# Editing a minibinder against an HI0074 family nucleotidyltransferase subunit

The target was the substrate-binding subunit of an HI0074 family nucleotidyltransferase from Anaerovibrio slackiae, or possibly one domain of it: MRDSFVLSGTSAKFSITFDLAWKVMKDILVQHYAIIDFVAGSPREVLRAAFRAKLIDDEIWMEMLKVRNQLAHDYDGQIVEKYCEDIVKVYIGRLEDFREVAEAVLADAAQDDFGSVK

The starting design was an 88-residue minibinder: HFTKRMLRLLAIEITLTREIFRLLRLRYRIYKFYGDEGHEDRKEELKAFKKDAIAFLKGLAKAAPELKDQAEEVLEEIEEDKEVDADN

Modelled complex:
């Protein structure tokens, strides 16, 4: 009885995607920018640092964090149903946009290495 | 109504699944790039990240069986990267 509903596809996948996104922010802040004063920081602290570093520029990320935290208690799917339209129309696009920014940061760093040799 | 809702849920699932694996690969690429700068501390961080990523992907495949094939594909890519594991 718990199996399929505990793993609600939309809720689980949004939560996983959001969690990976803020962890990528942390990776970039620490590994690329050498910002280490928040190394054990919460998702909220990572998002604040990403705003300061201009990796993200949209307050929607704090709204997504709030939704993600509510989904952790969404045992019957009512919260995911409530936010389903926002996930489709707004949140997915912000997640995709951030991934592209993060890929560009790494690509620029890699290109500088190869350009320096030649 | 049901058909439209079903199609919307399917589109969400496909898009989010694609982003999950793109973000995981990106995390691994970030750690590998900076770990390959010849710093011993960063090499240990890359090994720790690889171990954590393998554990995450195995857990994801168990918790979300519809992602199993894709999770195993990423697992194979990470586990076959011997330069992270070997200090020969």
């Amino acid at each position: 009885m718990r199996d399929s509903f505990v793993l609600s596809g939309t809720s689980a996948k949004f939560s996983i995607t959001f969690d990976l996104a803020w962890k990528v922010m942390k990776d970039i802040l620490v590994q690329h920018y050498a910002i280490i004063d928040f190394v054990a920081g919460s998702p909220r602290e990572v998002l604040r640092a990403a705003f300061r570093a201009k990796l993200i520029d949209d307050e929607i990320w704090m709204e997504m964090l709030k939704v993600r935290n509510q989904l952790a208690h969404d045992y019957d799917g009512q919260i995911v149903e409530k936010y389903c339209e926002d996930i489709v129309k707004v949140y997915i696009g912000r997640l995709e946009d951030f991934r592209e920014v993060a890929e560009a940061v790494l690509a620029d760093a890699a290109q500088d290495d190869f350009g320096s040799v030649k | 109504h049901f058909t439209k809702r079903m199609l919307r849920l399917l589109a969400i699932e496909i898009t989010l699944t694609r982003e999950i694996f793109r973000l995981l690969r990106l995390r691994y690429r970030i750690y590998k790039f900076y770990g390959d700068e010849g710093h011993e501390d960063r090499k240990e961080e890359l090994k720790a990240f690889k171990k954590d990523a393998i554990a995450f992907l195995k857990g994801l495949a168990k918790a979300a069986p519809e992602l199993k094939d894709q999770a195993e594909e990423v697992l194979e890519e990470i586990e076959e990267d011997k330069e992270v594991d070997a200090d020969n």

## The site

The binder laid its first helix along a helical face of the target. Nonpolar target residues, including Phe14, Leu20, Val88, Ile92 and Leu106, lay among charged ones such as Lys13, Asp27, Glu81 and Arg99. The binder's second helix reached the target's Ile16 and Gln31.

All structures here were modeled and all binding outcomes predicted, with nothing measured. Each round edited the running best, initially the starting design.

## Round 1: L16T+E19N

Next to the running best, the L16T+E19N variant was predicted to bind far worse. In the middle of its first helix, the binder's Leu16 had rested against the target's Lys13, Phe14, Thr17 and Ile92, while its Glu19 paired with the target's Arg99. Threonine offers less nonpolar surface and asparagine has no charge, so either could have mattered. The variant had no reliable pose.

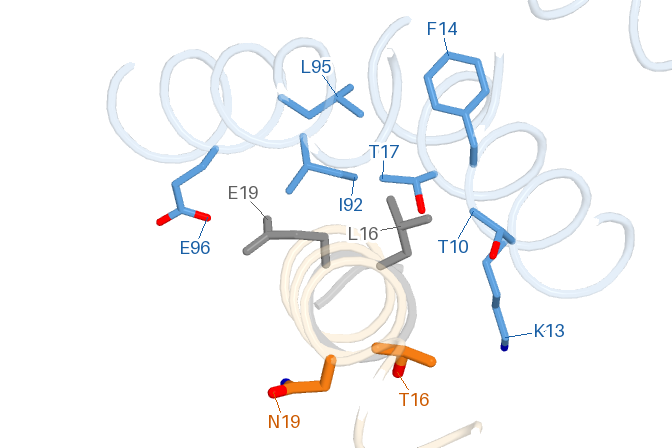
L16T+E19N near the target's Lys13, Phe14, Ile92 and Glu96, with old side chains gray, new ones orange and target residues blue. Each close-up shows one of several predicted models, with close polar atoms joined by dashes; the description keeps to bonds found in a majority of the models.

## Round 2: R29F+F33M

In silico, the R29F+F33M variant's affinity declined sharply. The binder's Arg29 had only grazed the target, but its Phe33, late in the first helix, had covered the target's Leu106, Ala109, Ala110 and Asp113. Flexible methionine may replace a flat ring poorly, though the model could not place this variant confidently and R29F may also have contributed.

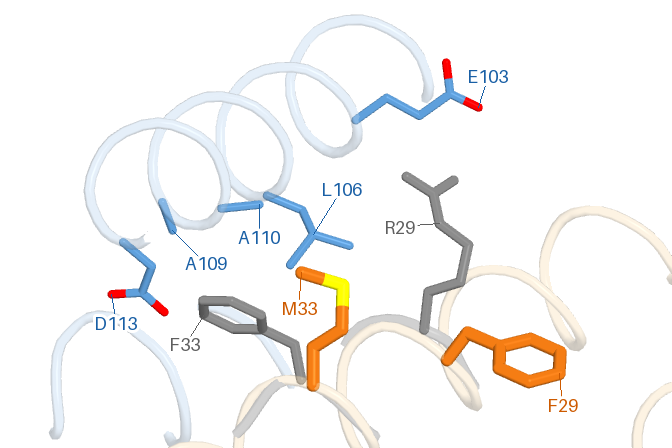
R29F+F33M laid onto the earlier pose, near the target's Glu103, Leu106, Ala109 and Asp113.

## Round 3: I20W+F56L

I20W+F56L was expected to make the binder looser. The binder's Ile20 had fitted against the target's Lys13, Ile16, Thr17 and Leu20, and tryptophan, despite its size, lost Lys13. On the binder's second helix, Leu56 did not keep phenylalanine's contact with the target's Ile16. Either change could have spoiled the fit.

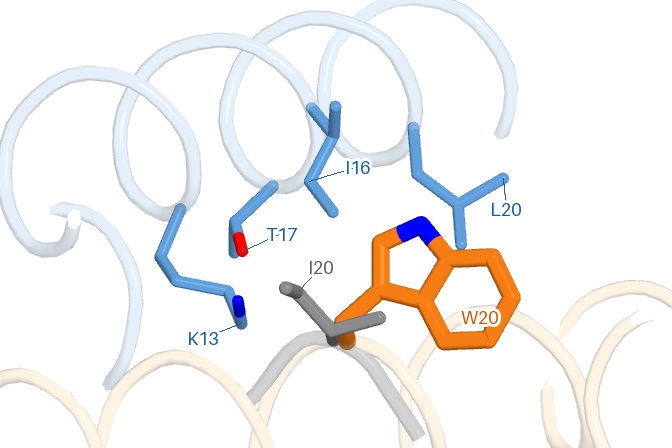
I20W beside the target's Lys13, Ile16, Thr17 and Leu20.

## Round 4: R5W+F33W

The R5W+F33W variant was predicted to bind far worse than the running best. The binder's Trp5 traded arginine's salt bridge with the target's Glu81 for packing on Cys84, Glu85 and Val88. The binder's Trp33 lost the target's Leu106 and Ala110, and neighboring Tyr34 let go of the target's His32. The bulky rings apparently disturbed both ends of the helix.

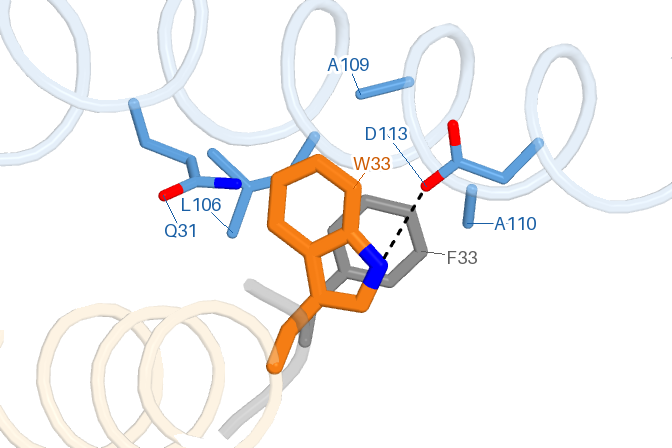
F33W near the target's Leu106, Ala109, Ala110 and Asp113.

## Round 5: E13W+I20E

Computed affinity fell steeply with E13W+I20E. The edits removed the salt bridge from the binder's Glu13 to the target's Lys13 and put a charge where the binder's Ile20 had met the target's Ile16 and Leu20. Burying a carboxylate against hydrocarbon is costly, which may explain part of the loss, but no dependable pose emerged.

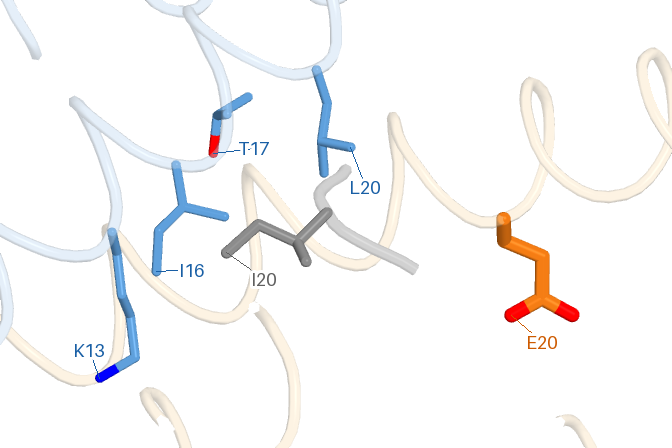
I20E laid onto the earlier pose, beside the target's Lys13, Ile16, Thr17 and Leu20.

## Round 6: E13Q+Y31L

E13Q+Y31L likely made the binder tighter, by prediction, and became the running best. The binder's Gln13 replaced the salt bridge with hydrogen bonds to the target's Thr10, Lys13 and Val6 backbone, and also nestled against Gly9. An amide both donates and accepts hydrogen bonds, which plausibly suited this polar spot. The binder's Leu31 still touched the target's Asp27, without tyrosine's hydrogen bond. Neither edit was tested alone.

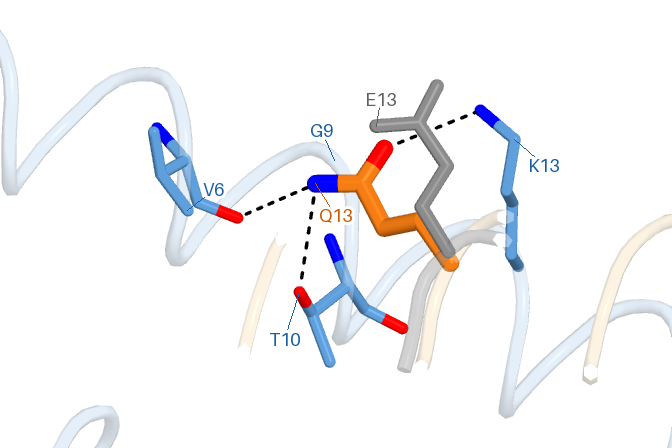
E13Q among the target's Val6, Gly9, Thr10 and Lys13.

## Round 7: M6E

Next to the running best, the M6E variant was predicted to bind about equally well. Early in the first helix, the binder's Met6 had leaned on the target's Asp3 and Val6. Glutamate paired with the target's Arg2 but sat near negatively charged Asp3, so gains and losses may have canceled. The edit was not kept.

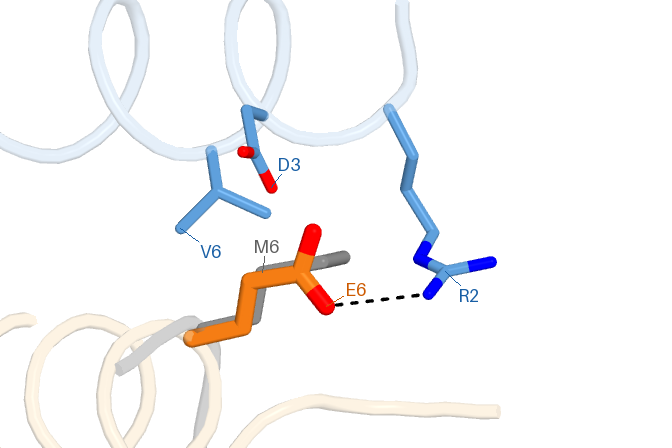
M6E near the target's Arg2, Asp3 and Val6.

## Round 8: M6R+L23M

In silico, the M6R+L23M variant's affinity was on par with the running best, which stayed. The binder's Arg6 formed a salt bridge with the target's Asp3. Its Met23 kept leucine's contacts with the target's Leu20, Ala21 and Arg99 and exchanged Thr17 for Phe98, suggesting that either nonpolar side chain could serve.

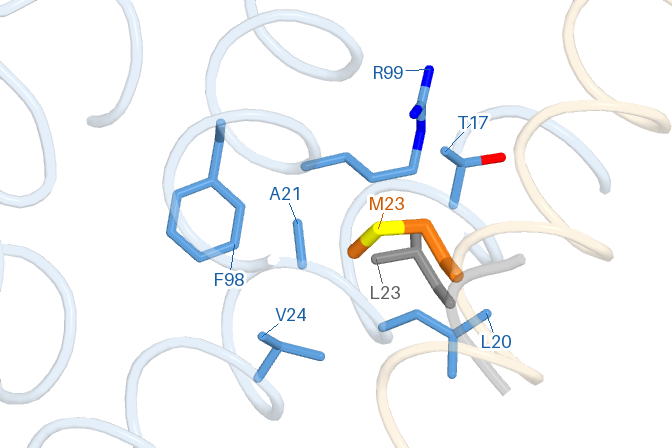
L23M among the target's Leu20, Ala21, Phe98 and Arg99.

## Round 9: T17V+E45R

T17V+E45R was expected to loosen binding. The binder's Val17 made fuller contact with the target's Lys13 than threonine had. On the second helix, the binder's Arg45 removed a negative charge near the target's Asp27 but only brushed Gln31. Both changes looked harmless, so the contacts did not explain the decline.

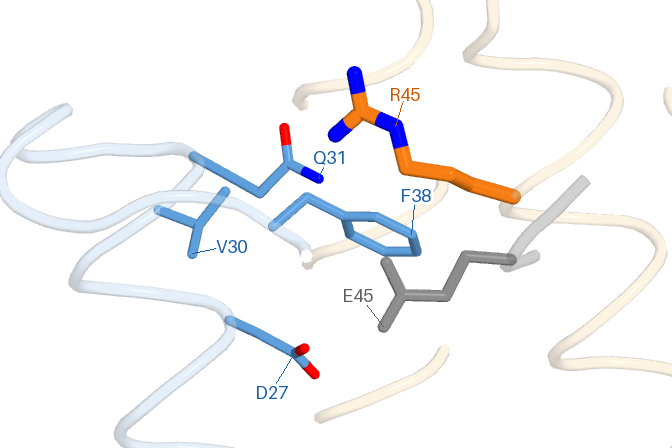
E45R near the target's Asp27, Val30, Gln31 and Phe38.

## Round 10: L31K

The L31K variant was predicted to bind about as well as the running best. The binder's Lys31 kept leucine's contact with the target's Asp27 and added a salt bridge. Such pairs often gain little because both charges must shed water, which may have applied here. Leucine stayed.

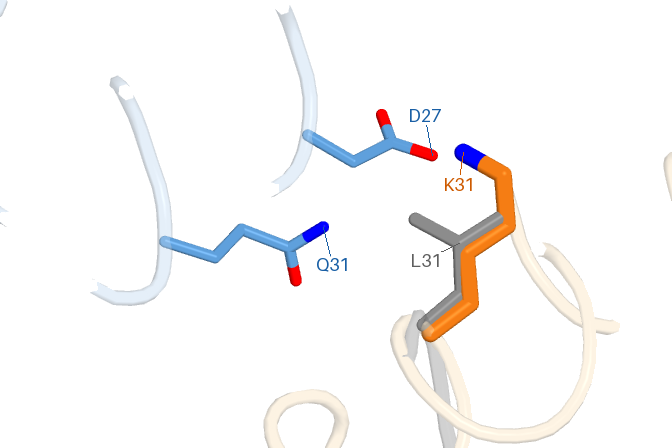
L31K beside the target's Asp27 and Gln31.

## Round 11: L9M

Computed affinity was essentially unchanged by L9M. The binder's Leu9 had touched the target's Val6 and made a backbone hydrogen bond to Thr10, whereas methionine reached Leu7 and Cys84. One nonpolar contact seemed as useful as another, and the edit was dropped.

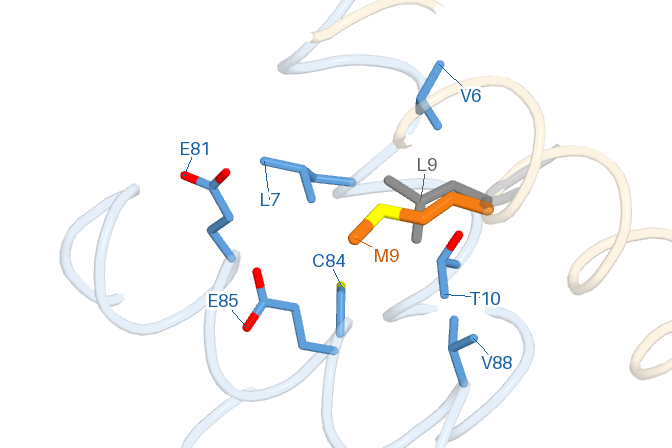
L9M near the target's Val6, Leu7, Thr10 and Cys84.

## Round 12: R5Y+R22Y

R5Y+R22Y was predicted to make a looser binder. The binder's Tyr5 gave up the salt bridge to the target's Glu81 and made only glancing contact. Its Tyr22 still lay against the target's Arg99, now without charge repulsion. As in round 4, losing Arg5 was a plausible cause, though again a second edit came with it.

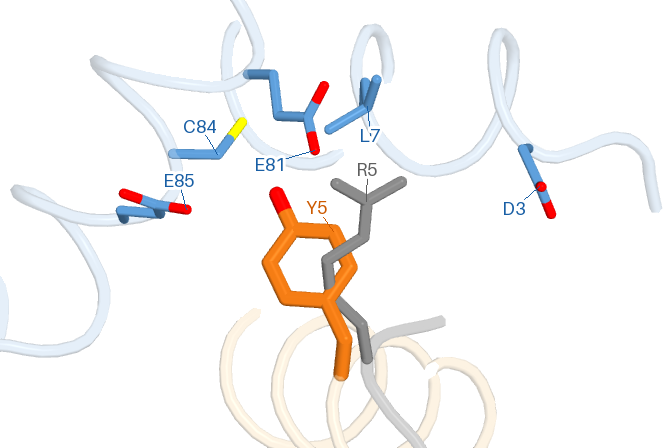
R5Y near the target's Asp3, Leu7 and Glu81.

## Round 13: E19R+E45H

Next to the running best, the E19R+E45H variant was predicted to bind far worse. The binder shifted to a different pose, with neither new residue holding a steady contact. Its Glu19 had paired with the target's Arg99 despite nearby Glu96, and arginine would repel that partner. Together with round 1, this suggested that the pairing mattered, without isolating it.

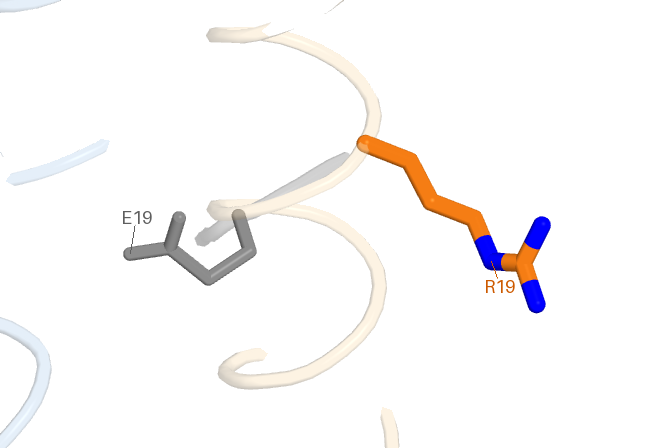
E19R with the old binder laid onto the new pose and no target residue close enough to draw.

## Round 14: L24G+L26K

In silico, affinity dropped heavily with L24G+L26K. The binder's Leu24 had lain against the target's Leu20, and its Leu26 against Ala102 and Glu103. In the altered pose, Gly24 only skimmed the target's Phe5 and Val6, and Lys26 found no lasting partner. Lost nonpolar surface and glycine's tendency to weaken helices could both have contributed.

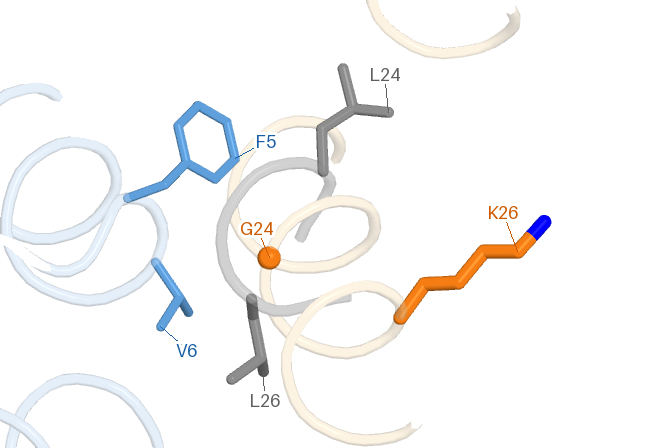
L24G+L26K with the old binder laid onto the new pose, near the target's Phe5 and Val6.

## Round 15: L10Q+Y34Q

L10Q+Y34Q was expected to leave binding neither tighter nor looser, and was not kept. The binder's Gln10 touched the target's Val6, as leucine had. Its Gln34 lost the target's His32 but kept Gln31 and hydrogen-bonded to the Asp27 backbone. The binder's Arg42 also paired with that aspartate, so new polar contacts may have compensated.

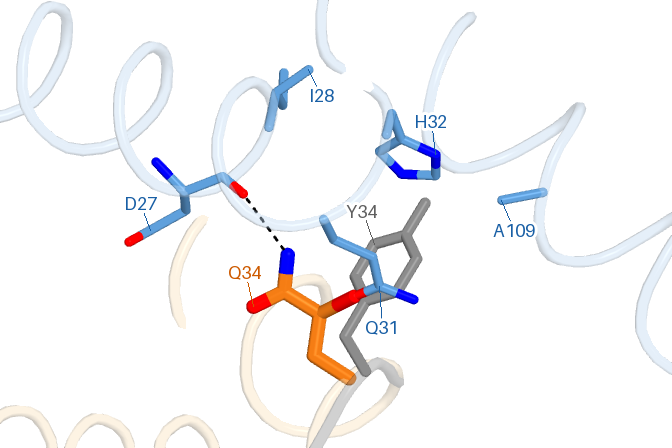
Y34Q near the target's Asp27, Gln31 and His32.

## Round 16: T17I+F56E

The T17I+F56E variant was predicted to bind better and became the running best. The binder's Ile17 settled against the target's Lys13, whose long side chain offers hydrocarbon surface. Its Glu56 just brushed the target's Ile16, where phenylalanine by then had no steady contact. Elsewhere, the binder's Arg8 gained a salt bridge with the target's Glu85. Valine had made a similar Lys13 contact in round 9, so Ile17 could not simply be given the credit.

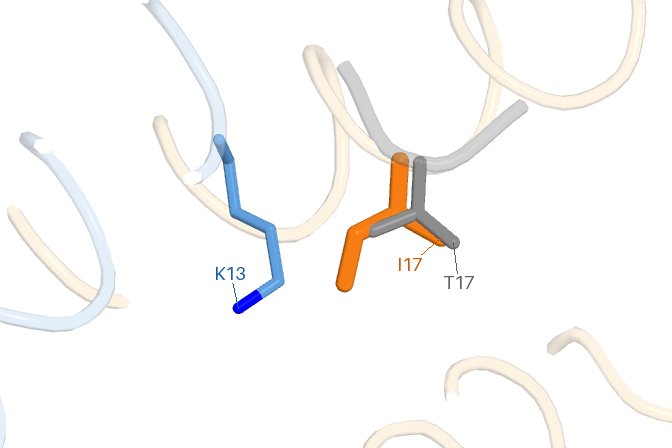
T17I beside the target's Lys13.

## Round 17: F33Y

The F33Y variant's computed affinity matched the running best, which stayed. The binder's Tyr33 preserved phenylalanine's packing and added hydrogen bonds to the target's Asp113 and Ala109 backbone. The shared ring probably did the work, with the new bonds merely replacing bonds to water.

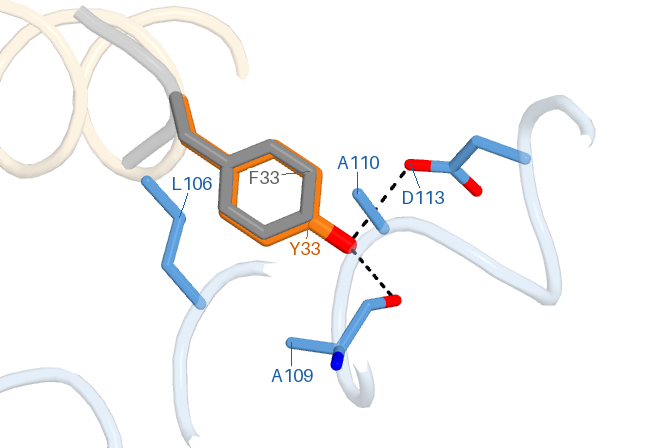
F33Y against the target's Leu106, Ala109, Ala110 and Asp113.

## Round 18: M6E

M6E was predicted to make the binder tighter this time, and it was carried forward. The binder's Glu6 again paired with the target's Arg2, but now also lay against Asp3 and hydrogen-bonded to its backbone. The binder's His1 gained a backbone hydrogen bond to the target's Arg2. Only T17I+F56E distinguished this background from round 7, so the benefit seemed to depend on context.

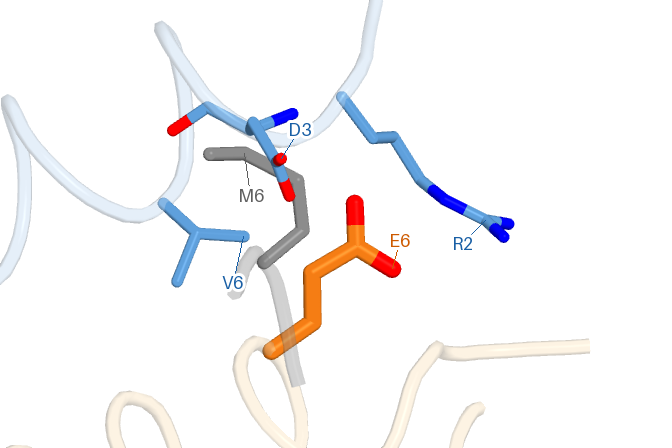
M6E beside the target's Arg2, Asp3 and Val6.

## Round 19: F2I

Next to the running best, the F2I variant was predicted to bind about equally well, and it was set aside. In the binder's opening loop, Ile2 largely lost phenylalanine's contact with the target's Arg2. The binder's Glu6 lost its salt bridge to that arginine too, suggesting that neither contact was essential.

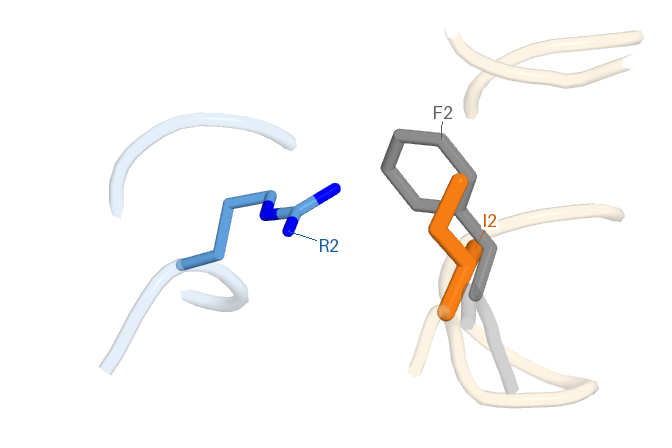
F2I near the target's Arg2.

## The best design

The round 18 design was best overall, with a confidently modeled interface and far better predicted binding than the start. It carried M6E+E13Q+T17I+Y31L+F56E, and in its final model the binder's Glu56 formed a salt bridge with the target's Lys13.

Its sequence was: HFTKRELRLLAIQITLIREIFRLLRLRYRILKFYGDEGHEDRKEELKAFKKDAIAELKGLAKAAPELKDQAEEVLEEIEEDKEVDADN

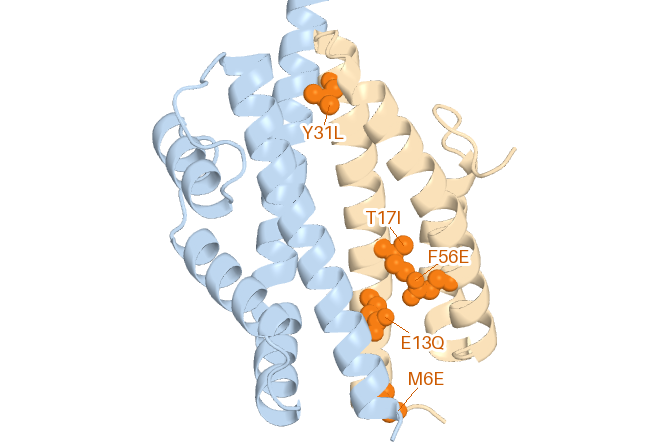
The whole final complex, with the target pale blue, the binder pale orange and side chains differing from the start as orange spheres.

## What this target wants

The predictions favored a helix with a nonpolar stripe: binder Leu16, Ile20, Leu24 and Leu26, leucine or methionine at 23, and phenylalanine or tyrosine at 33. They also favored keeping binder Arg5 opposite the target's Glu81, and binder Glu19 opposite Arg99. The best design added Gln13, Ile17 and Glu56 around the target's Lys13, and Glu6 at the target's N-terminus. Binder positions 2, 9, 10, 31 and 34 tolerated the replacements tried.

The predictions disfavored variants that put small or charged residues in the stripe, tryptophan at binder positions 20 or 33, or replacements at Arg5 or Glu19. Because those edits came in pairs, individual blame remained an inference. Adding a salt bridge or hydrogen bond was often not enough to improve predicted binding.